Scientist: The surface this binder covers on a eukaryotic Trm112p-like protein is mostly helices and loops, with hydrophobic patches among charged side chains.

The target is: MRLLSHNLLQCNAKNCTQNNFPLAIKVDKSQIIKCEYRKEALQKLIPKLDWPALSCTVHDLGEKNFPDQFTQDLIENEDFMKQLHTIIMETHIITGKLVCPNCQRNYPIVNGIPNMILNDDEI

The starting 76-residue minibinder, our first parent, is: QNKLSKKDKENLKILKEIKKDYKGSFISTPIDAMQIFIKNNLDSKRLRKFLDSLTDKILEELFSNEKMKEIYKLFV

This is the structural model for those sequences.
């Protein structure tokens, strides 16, 4: 699971209607897998990100210097843009789990794929 | 799983095969997201916002495969 994909995921448990995003990440195994840096694509992506969720997640993973808020001047900082690319495009959670901060439901991550499927009694 | 249609299972196989051609590229990220959303029957609205952020050149690369275009329409 890439951190970009994590920014798209929310808890789906029955009656879990608030404080269900972002999901907490418990990492067992992670990997950096390099991919092509495309600055123009990344710039267009930034307004579509939930930045509070991204910054919170990135800080919990150990990057405490990552900005709490997005500001337009950050786009002109090439070191920041390359850092953002590494974080959201190249950082893969291979094994671990997602945990809802509201209902504590666990979603396993196996072979880089989160299982968001609920049991019949949870929907 | 219980909600995966025959078409969803077919689309997941197609995405898995196409992804082999895009390992180590920016394009592999939208493919991963599509697989997660189809496999888990998730709301496509958030994924659509992400896909709308891709540049025309990236979309042109992604849609060079006609089967990929058909799968993309599920999120439109």
């Amino acid at each position: 699971m890439r951190l970009l994909s994590h920014n798209l995921l929310q808890c789906n448990a029955k009656n879990c209607t608030q404080n269900n995003f972002p999901l907490a990440i418990k990492v067992d195994k992670s990997q950096i897998i390099k991919c092509e840096y495309r600055k123009e694509a990344l710039q267009k992506l930034i307004p579509k990100l939930d930045w509070p969720a991204l910054s919170c997640t990135v800080h919990d993973l150990g990057e405490k210097n990552f900005p709490d808020q997005f500001t337009q001047d950050l786009i002109e900082n090439e070191d920041f843009m390359k850092q953002l690319h590494t974080i959201i495009m190249e950082t893969h959670i291979i094994t671990g789990k997602l945990v809802c901060p509201n209902c504590q439901r666990n979603y396993p991550i196996v072979n880089g794929i989160p299982n968001m499927i609920l049991n019949d009694d949870e929907i | 799983q219980n909600k995966l249609s025959k078409k969803d299972k077919e689309n997941l196989k197609i995405l898995k095969e196409i992804k082999k051609d895009y390992k180590g590229s920016f394009i592999s990220t939208p493919i991963d997201a599509m697989q997660i959303f189809i496999k888990n029957n998730l709301d496509s609205k958030r994924l659509r916002k992400f896909l709308d952020s891709l540049t025309d050149k990236i979309l042109e690369e992604l849609f060079s495969n006609e089967k990929m275009k058909e799968i993309y329409k599920l999120f439109v």

Colleague: The structures and binding changes all come from computer prediction, and none is measured. Helix 2 of the binder runs from the target's Arg2 to its loop around Pro114, while helix 3 covers the target's Leu4, Leu8 and Leu45.

Scientist: Is the mutant with Gln1Met, Ala33Ile and Phe50Asp worse at binding than the parent?

Colleague: Yes, it's predicted to be worse, and its placement is uncertain. The binder's Phe50, in helix 3, rests on those leucines, so aspartate would put a charge in an oily patch. Its Gln1 and Ala33 only graze the target, though their mutations may contribute.

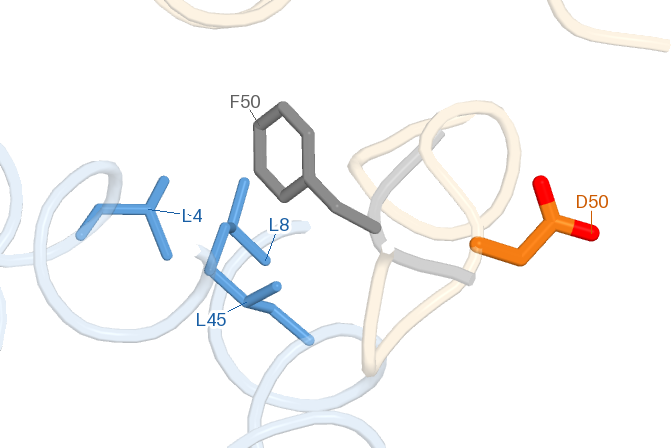
Phe50Asp is overlaid on the parent's pose near target Leu4, Leu8 and Leu45, with the old side chain gray, the new one orange and target residues blue. Here and below, any dashes link polar atoms that lie close in one sampled model; only those that persist from model to model count as bonds in the text.

Scientist: Does the mutant with Ile36Val, Arg46Lys and Glu61Phe bind less well?

Colleague: Yes, far less well in the prediction, with no reliable pose. In the parent, Ile36 lies against target Pro114, Arg46 hydrogen-bonds to target Asn7's backbone, and Glu61 forms a salt bridge with target Arg38. Valine and lysine reach less far and phenylalanine has no charge, so each could cost something.

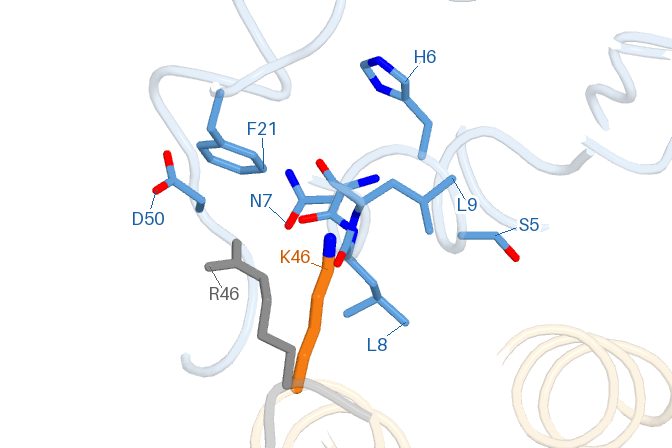
Arg46Lys is overlaid on the parent's pose near target Asn7, Leu8 and Phe21.

Scientist: Do Lys3Ile, Asp32Tyr and Lys49Leu make a better binder?

Colleague: No, the model makes it much poorer and can't place it with confidence. The binder's Lys3 and Lys49 have little or no contact, but Asp32 in helix 2 pairs with target Arg2. Losing that salt bridge is the likeliest cause.

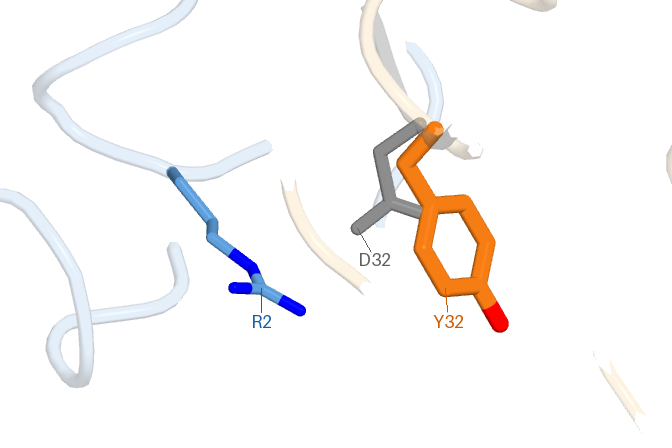
Asp32Tyr is overlaid on the parent's pose beside target Arg2.

Scientist: Would Lys39Phe with Lys57Glu strengthen the grip?

Colleague: No, the predicted grip weakens sharply, leaving no trustworthy arrangement. The binder's Lys39 leans on target Ile113, which should suit a ring, and Lys57 in helix 4 brushes target Arg38, which should suit an acid. The contacts don't explain this loss.

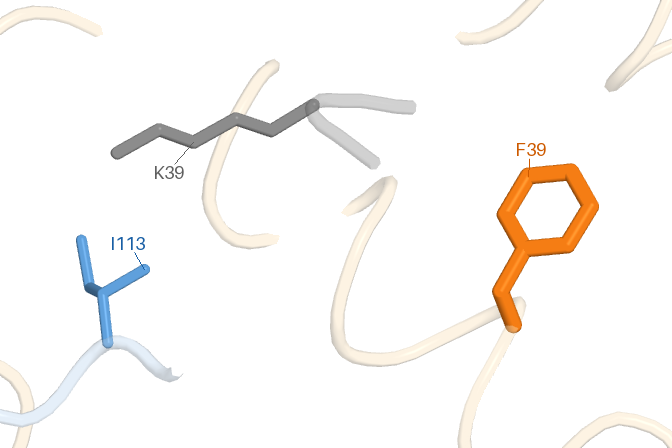
Lys39Phe is overlaid on the parent's pose beside target Ile113.

Scientist: How do Gly24Ser and Phe50Ser affect affinity?

Colleague: Computed affinity falls steeply, and the docking is doubtful. The binder's loop residue Gly24 makes a backbone-to-backbone hydrogen bond with target Glu36, which may depend on glycine's flexibility. Serine at 50 would also leave the target's leucines poorly covered.

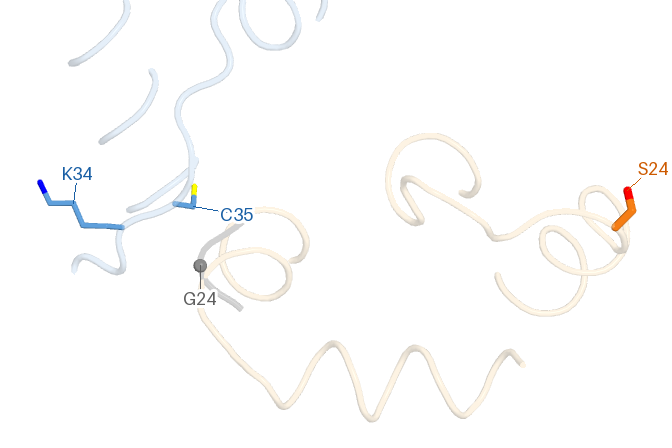
Gly24Ser is overlaid on the parent's pose near target Lys34 and Cys35.

Scientist: Is the mutant with Phe26Thr, Leu42Phe and Leu47Ile worse at binding?

Colleague: Yes, far worse as modelled, without a dependable pose. The binder's Phe26, in helix 2, spans target Arg38, Ala41 and Met89, probably too much surface for threonine. Its Leu42 meets target Met116 and its Leu47 skims target Leu8, so altered shapes there could matter too.

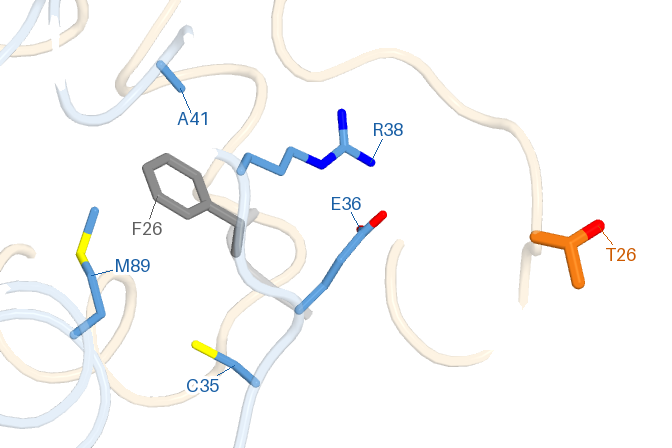
Phe26Thr is overlaid on the parent's pose near target Arg38, Ala41 and Met89.

Scientist: Do Asn2Ala, Ile36Leu and Phe50Asn make it bind less well?

Colleague: Yes, it's expected to bind much less well, and its position is unresolved. The binder's Asn2 has no lasting contact, and leucine keeps position 36 hydrophobic. I suspect asparagine at 50, another polar group facing the target's leucines.

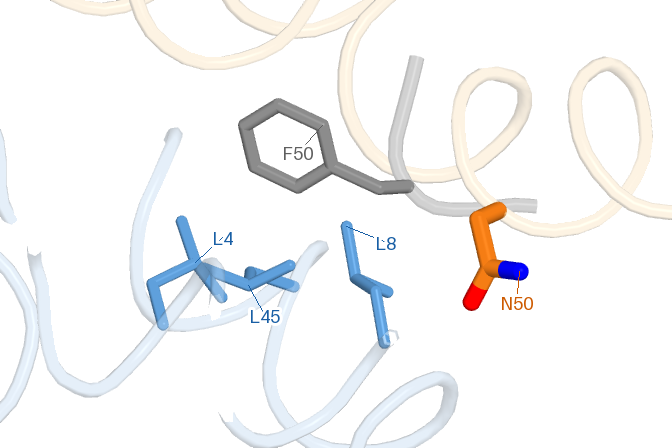
Phe50Asn is overlaid on the parent's pose near target Leu4, Leu8 and Leu45.

Scientist: Is the version with Ala33Glu, Ile36Thr and Phe50Trp a better binder?

Colleague: No, it's predicted to be poorer, with an unsure fit. Tryptophan keeps binder position 50 aromatic but may be too bulky. Meanwhile, glutamate brings a charge near target Leu8 and threonine offers target Pro114 less hydrophobic surface, so the causes can't be separated.

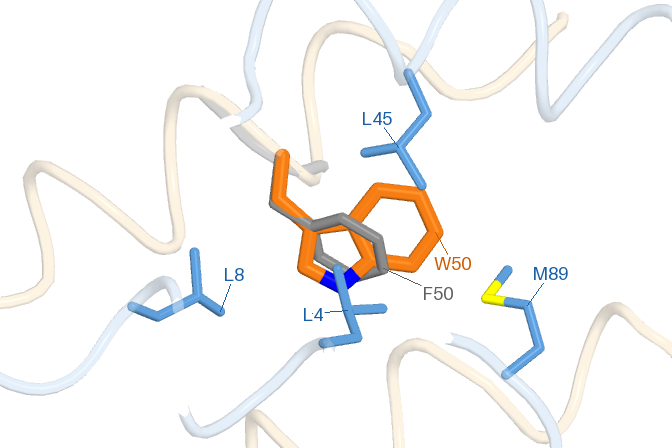
Phe50Trp is shown with target Leu4, Leu8, Leu45 and Met89.

Scientist: Would Phe26Asn and Phe37Trp tighten the grip?

Colleague: No, the modelled grip is far weaker, and no convincing complex emerges. Asparagine gives up the ring that covers target Ala41 and Met89. The binder's Phe37, in helix 2, sits on target Leu8, where tryptophan might be crowded.

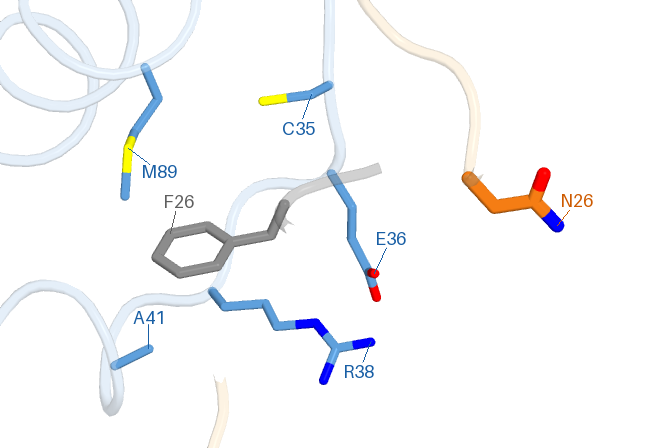
Phe26Asn is overlaid on the parent's pose near target Arg38, Ala41 and Met89.

Scientist: What do Thr29Leu and Ile36Thr do to affinity?

Colleague: Predicted affinity drops a long way, with the pose left in doubt. The binder's Thr29, in helix 2, hydrogen-bonds to target Arg2 and nestles against target Leu4 and Met89. Leucine is larger and lacks the hydroxyl, while threonine at 36 may again suit target Pro114 poorly.

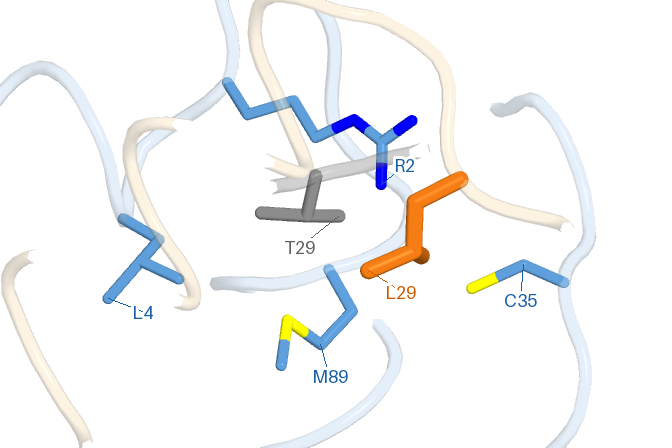
Thr29Leu is overlaid on the parent's pose near target Arg2, Leu4 and Met89.

Scientist: Is the mutant with Gly24Trp, Ser25Met and Lys57Asp worse at binding?

Colleague: Yes, it's computed to be much worse, with no clear placement. Large side chains enter the binder loop that runs beside target Cys35 and Glu36, perhaps disturbing the backbone hydrogen bond. The charge reversal at binder position 57 could also contribute.

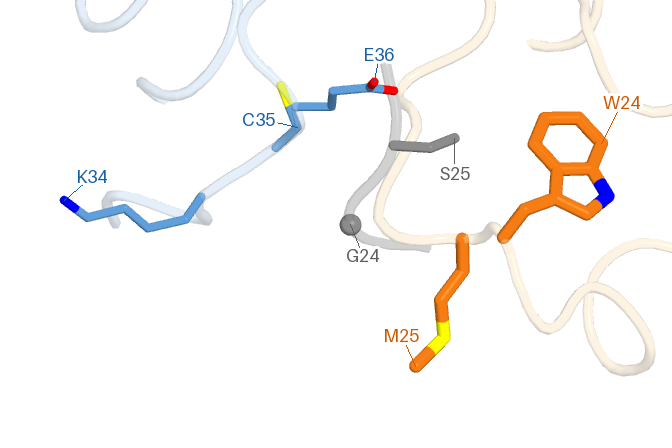
Gly24Trp and Ser25Met are overlaid on the parent's pose near target Lys34, Cys35 and Glu36.

Scientist: Does the mutant with Ala33Tyr and Arg46Val bind less well?

Colleague: Yes, far less well by prediction, and its orientation is uncertain. The binder's Arg46, in helix 3, stretches along target Leu8 and Phe21, a reach valine lacks. Tyrosine may also overfill the space beside target Ser5 and Leu8.

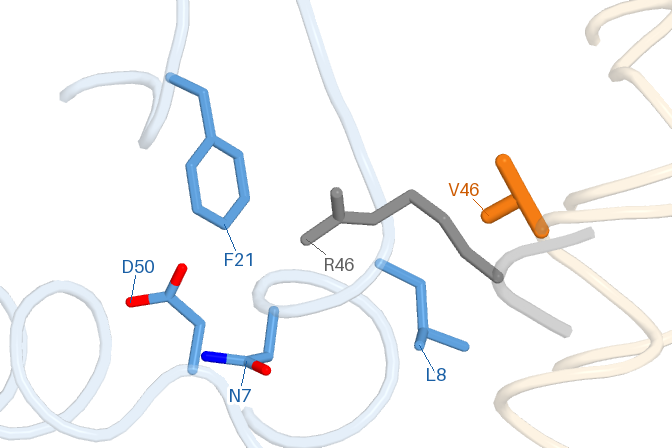
Arg46Val is overlaid on the parent's pose near target Asn7, Leu8 and Phe21.

Scientist: Do Lys39Tyr, Asn40Ile and Ser53Leu give a better binder?

Colleague: No, a much poorer one in the model, lacking a credible pose. The binder's Asn40 hydrogen-bonds to the backbone of target Pro114 and Met116, which isoleucine's side chain cannot do. The other mutations add bulk beside target Ile113 and Lys48.

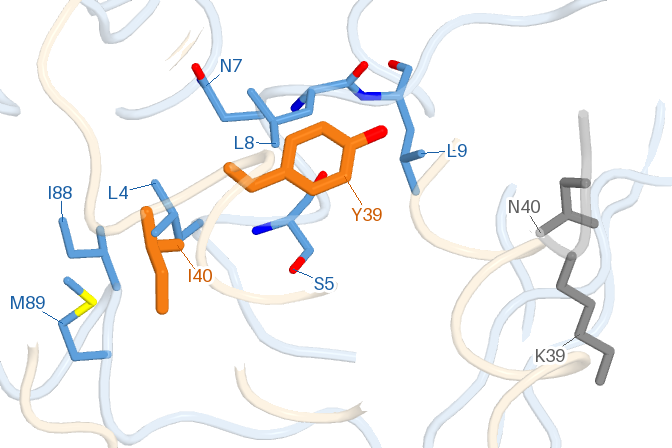
Asn40Ile and Lys39Tyr are overlaid on the parent's pose, with target residues including Leu8, Leu9 and Met89.

Scientist: Would Gln35Glu, Phe37Tyr and Lys39Phe strengthen the grip?

Colleague: Yes, predicted binding strengthens greatly, and this mutant becomes the parent. All three lie in helix 2. Tyr37 keeps the packing against target Leu8 and adds a hydrogen bond to its backbone. Phe39 extends from target Ile113 to Asn115 and Ile117, while Glu35 just grazes Ile113, where glutamine had no steady contact.

Elsewhere, the binder's Ile36 gains target Leu9 and its Leu42 gains target Asn12, although Thr29 and Arg46 lose their hydrogen bonds to target Arg2 and Asn7. Lys39Phe also appeared in a poorer mutant, so its companions evidently matter, but no single mutation can take the credit.

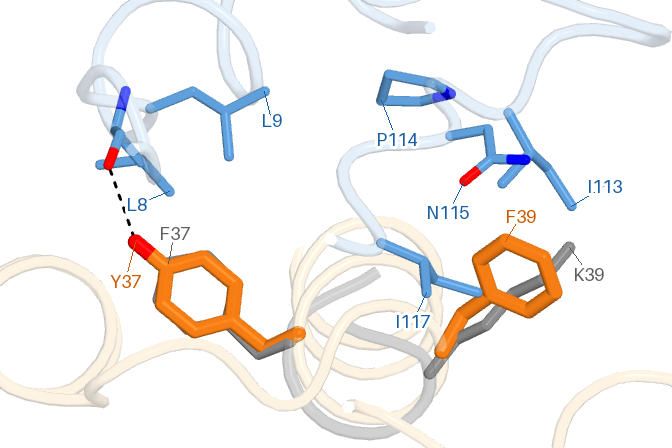
Lys39Phe and Phe37Tyr are shown with target Leu8, Leu9, Ile113, Pro114, Asn115 and Ile117.

Scientist: How do Thr29Ser and Phe39Leu affect that parent's affinity?

Colleague: Predicted affinity increases, so both are carried into a new parent. Ser29 keeps target Arg2 and Met89 but releases Leu4, and Leu39 retains only Ile113. The binder's Leu54 gains a backbone hydrogen bond to target Lys44, while its Asn40 loses one to target Ile117's backbone and its Glu61 nears the like-charged target Glu36. Smaller side chains may let the binder settle differently, but the contacts don't clearly explain the gain.

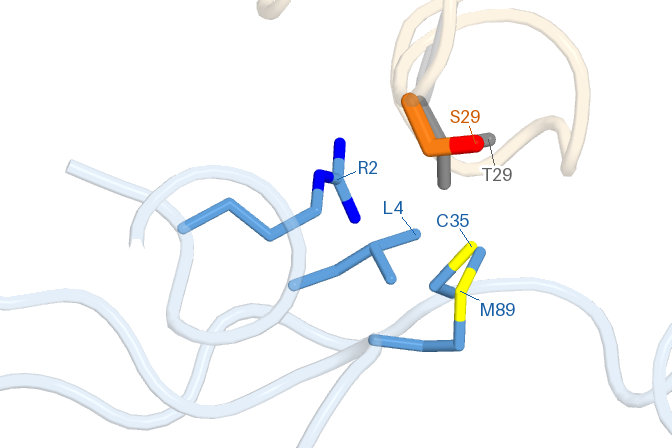
Thr29Ser is shown with target Arg2, Leu4, Cys35 and Met89.

Scientist: Is the mutant with Ser29Met, Glu35Tyr and Lys57Asp worse at binding than this parent?

Colleague: Yes, it's predicted to be far worse, with no secure pose. Methionine may crowd target Arg2 and Met89, and tyrosine adds bulk near target Ile113. Aspartate should relieve the repulsion between binder Lys57 and target Arg38, yet every mutant with an acid there fares badly, always alongside other mutations.

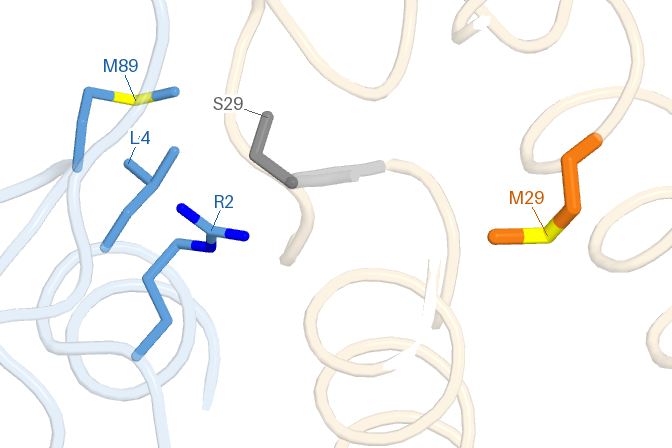
Ser29Met is overlaid on the parent's pose near target Arg2, Leu4 and Met89.

Scientist: Which design comes out best overall?

Colleague: The one carrying Thr29Ser, Gln35Glu, Phe37Tyr and Lys39Leu. It's predicted to bind far better than the start, with a confidently modelled interface.

Its sequence is: QNKLSKKDKENLKILKEIKKDYKGSFISSPIDAMEIYILNNLDSKRLRKFLDSLTDKILEELFSNEKMKEIYKLFV

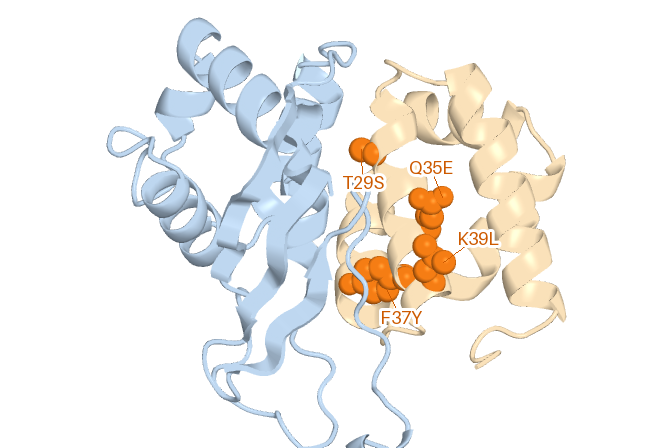
The final complex has the target in pale blue, the binder in pale orange and the side chains that differ from the start as orange spheres.

Scientist: So what does this target want from a binder?

Colleague: The predictions favor hydrophobic cover from the binder's Phe26 over target Ala41 and Met89, Phe50 over the leucine patch, Ile36 against Leu9 and Pro114, and Leu39 against Ile113. They favor Tyr37 and Asn40 for hydrogen bonds to the target's backbone, Asp32 and Glu61 opposite its Arg2 and Arg38, a long Arg46 along its Leu8 and Phe21, and small residues at binder positions 24, 29 and 33.

They argue against polar replacements at binder positions 26 and 50, bulk at 24, 29 and 33, acids at 57, and removing the salt bridges. Since the mutations always come in groups, each of these preferences remains an inference.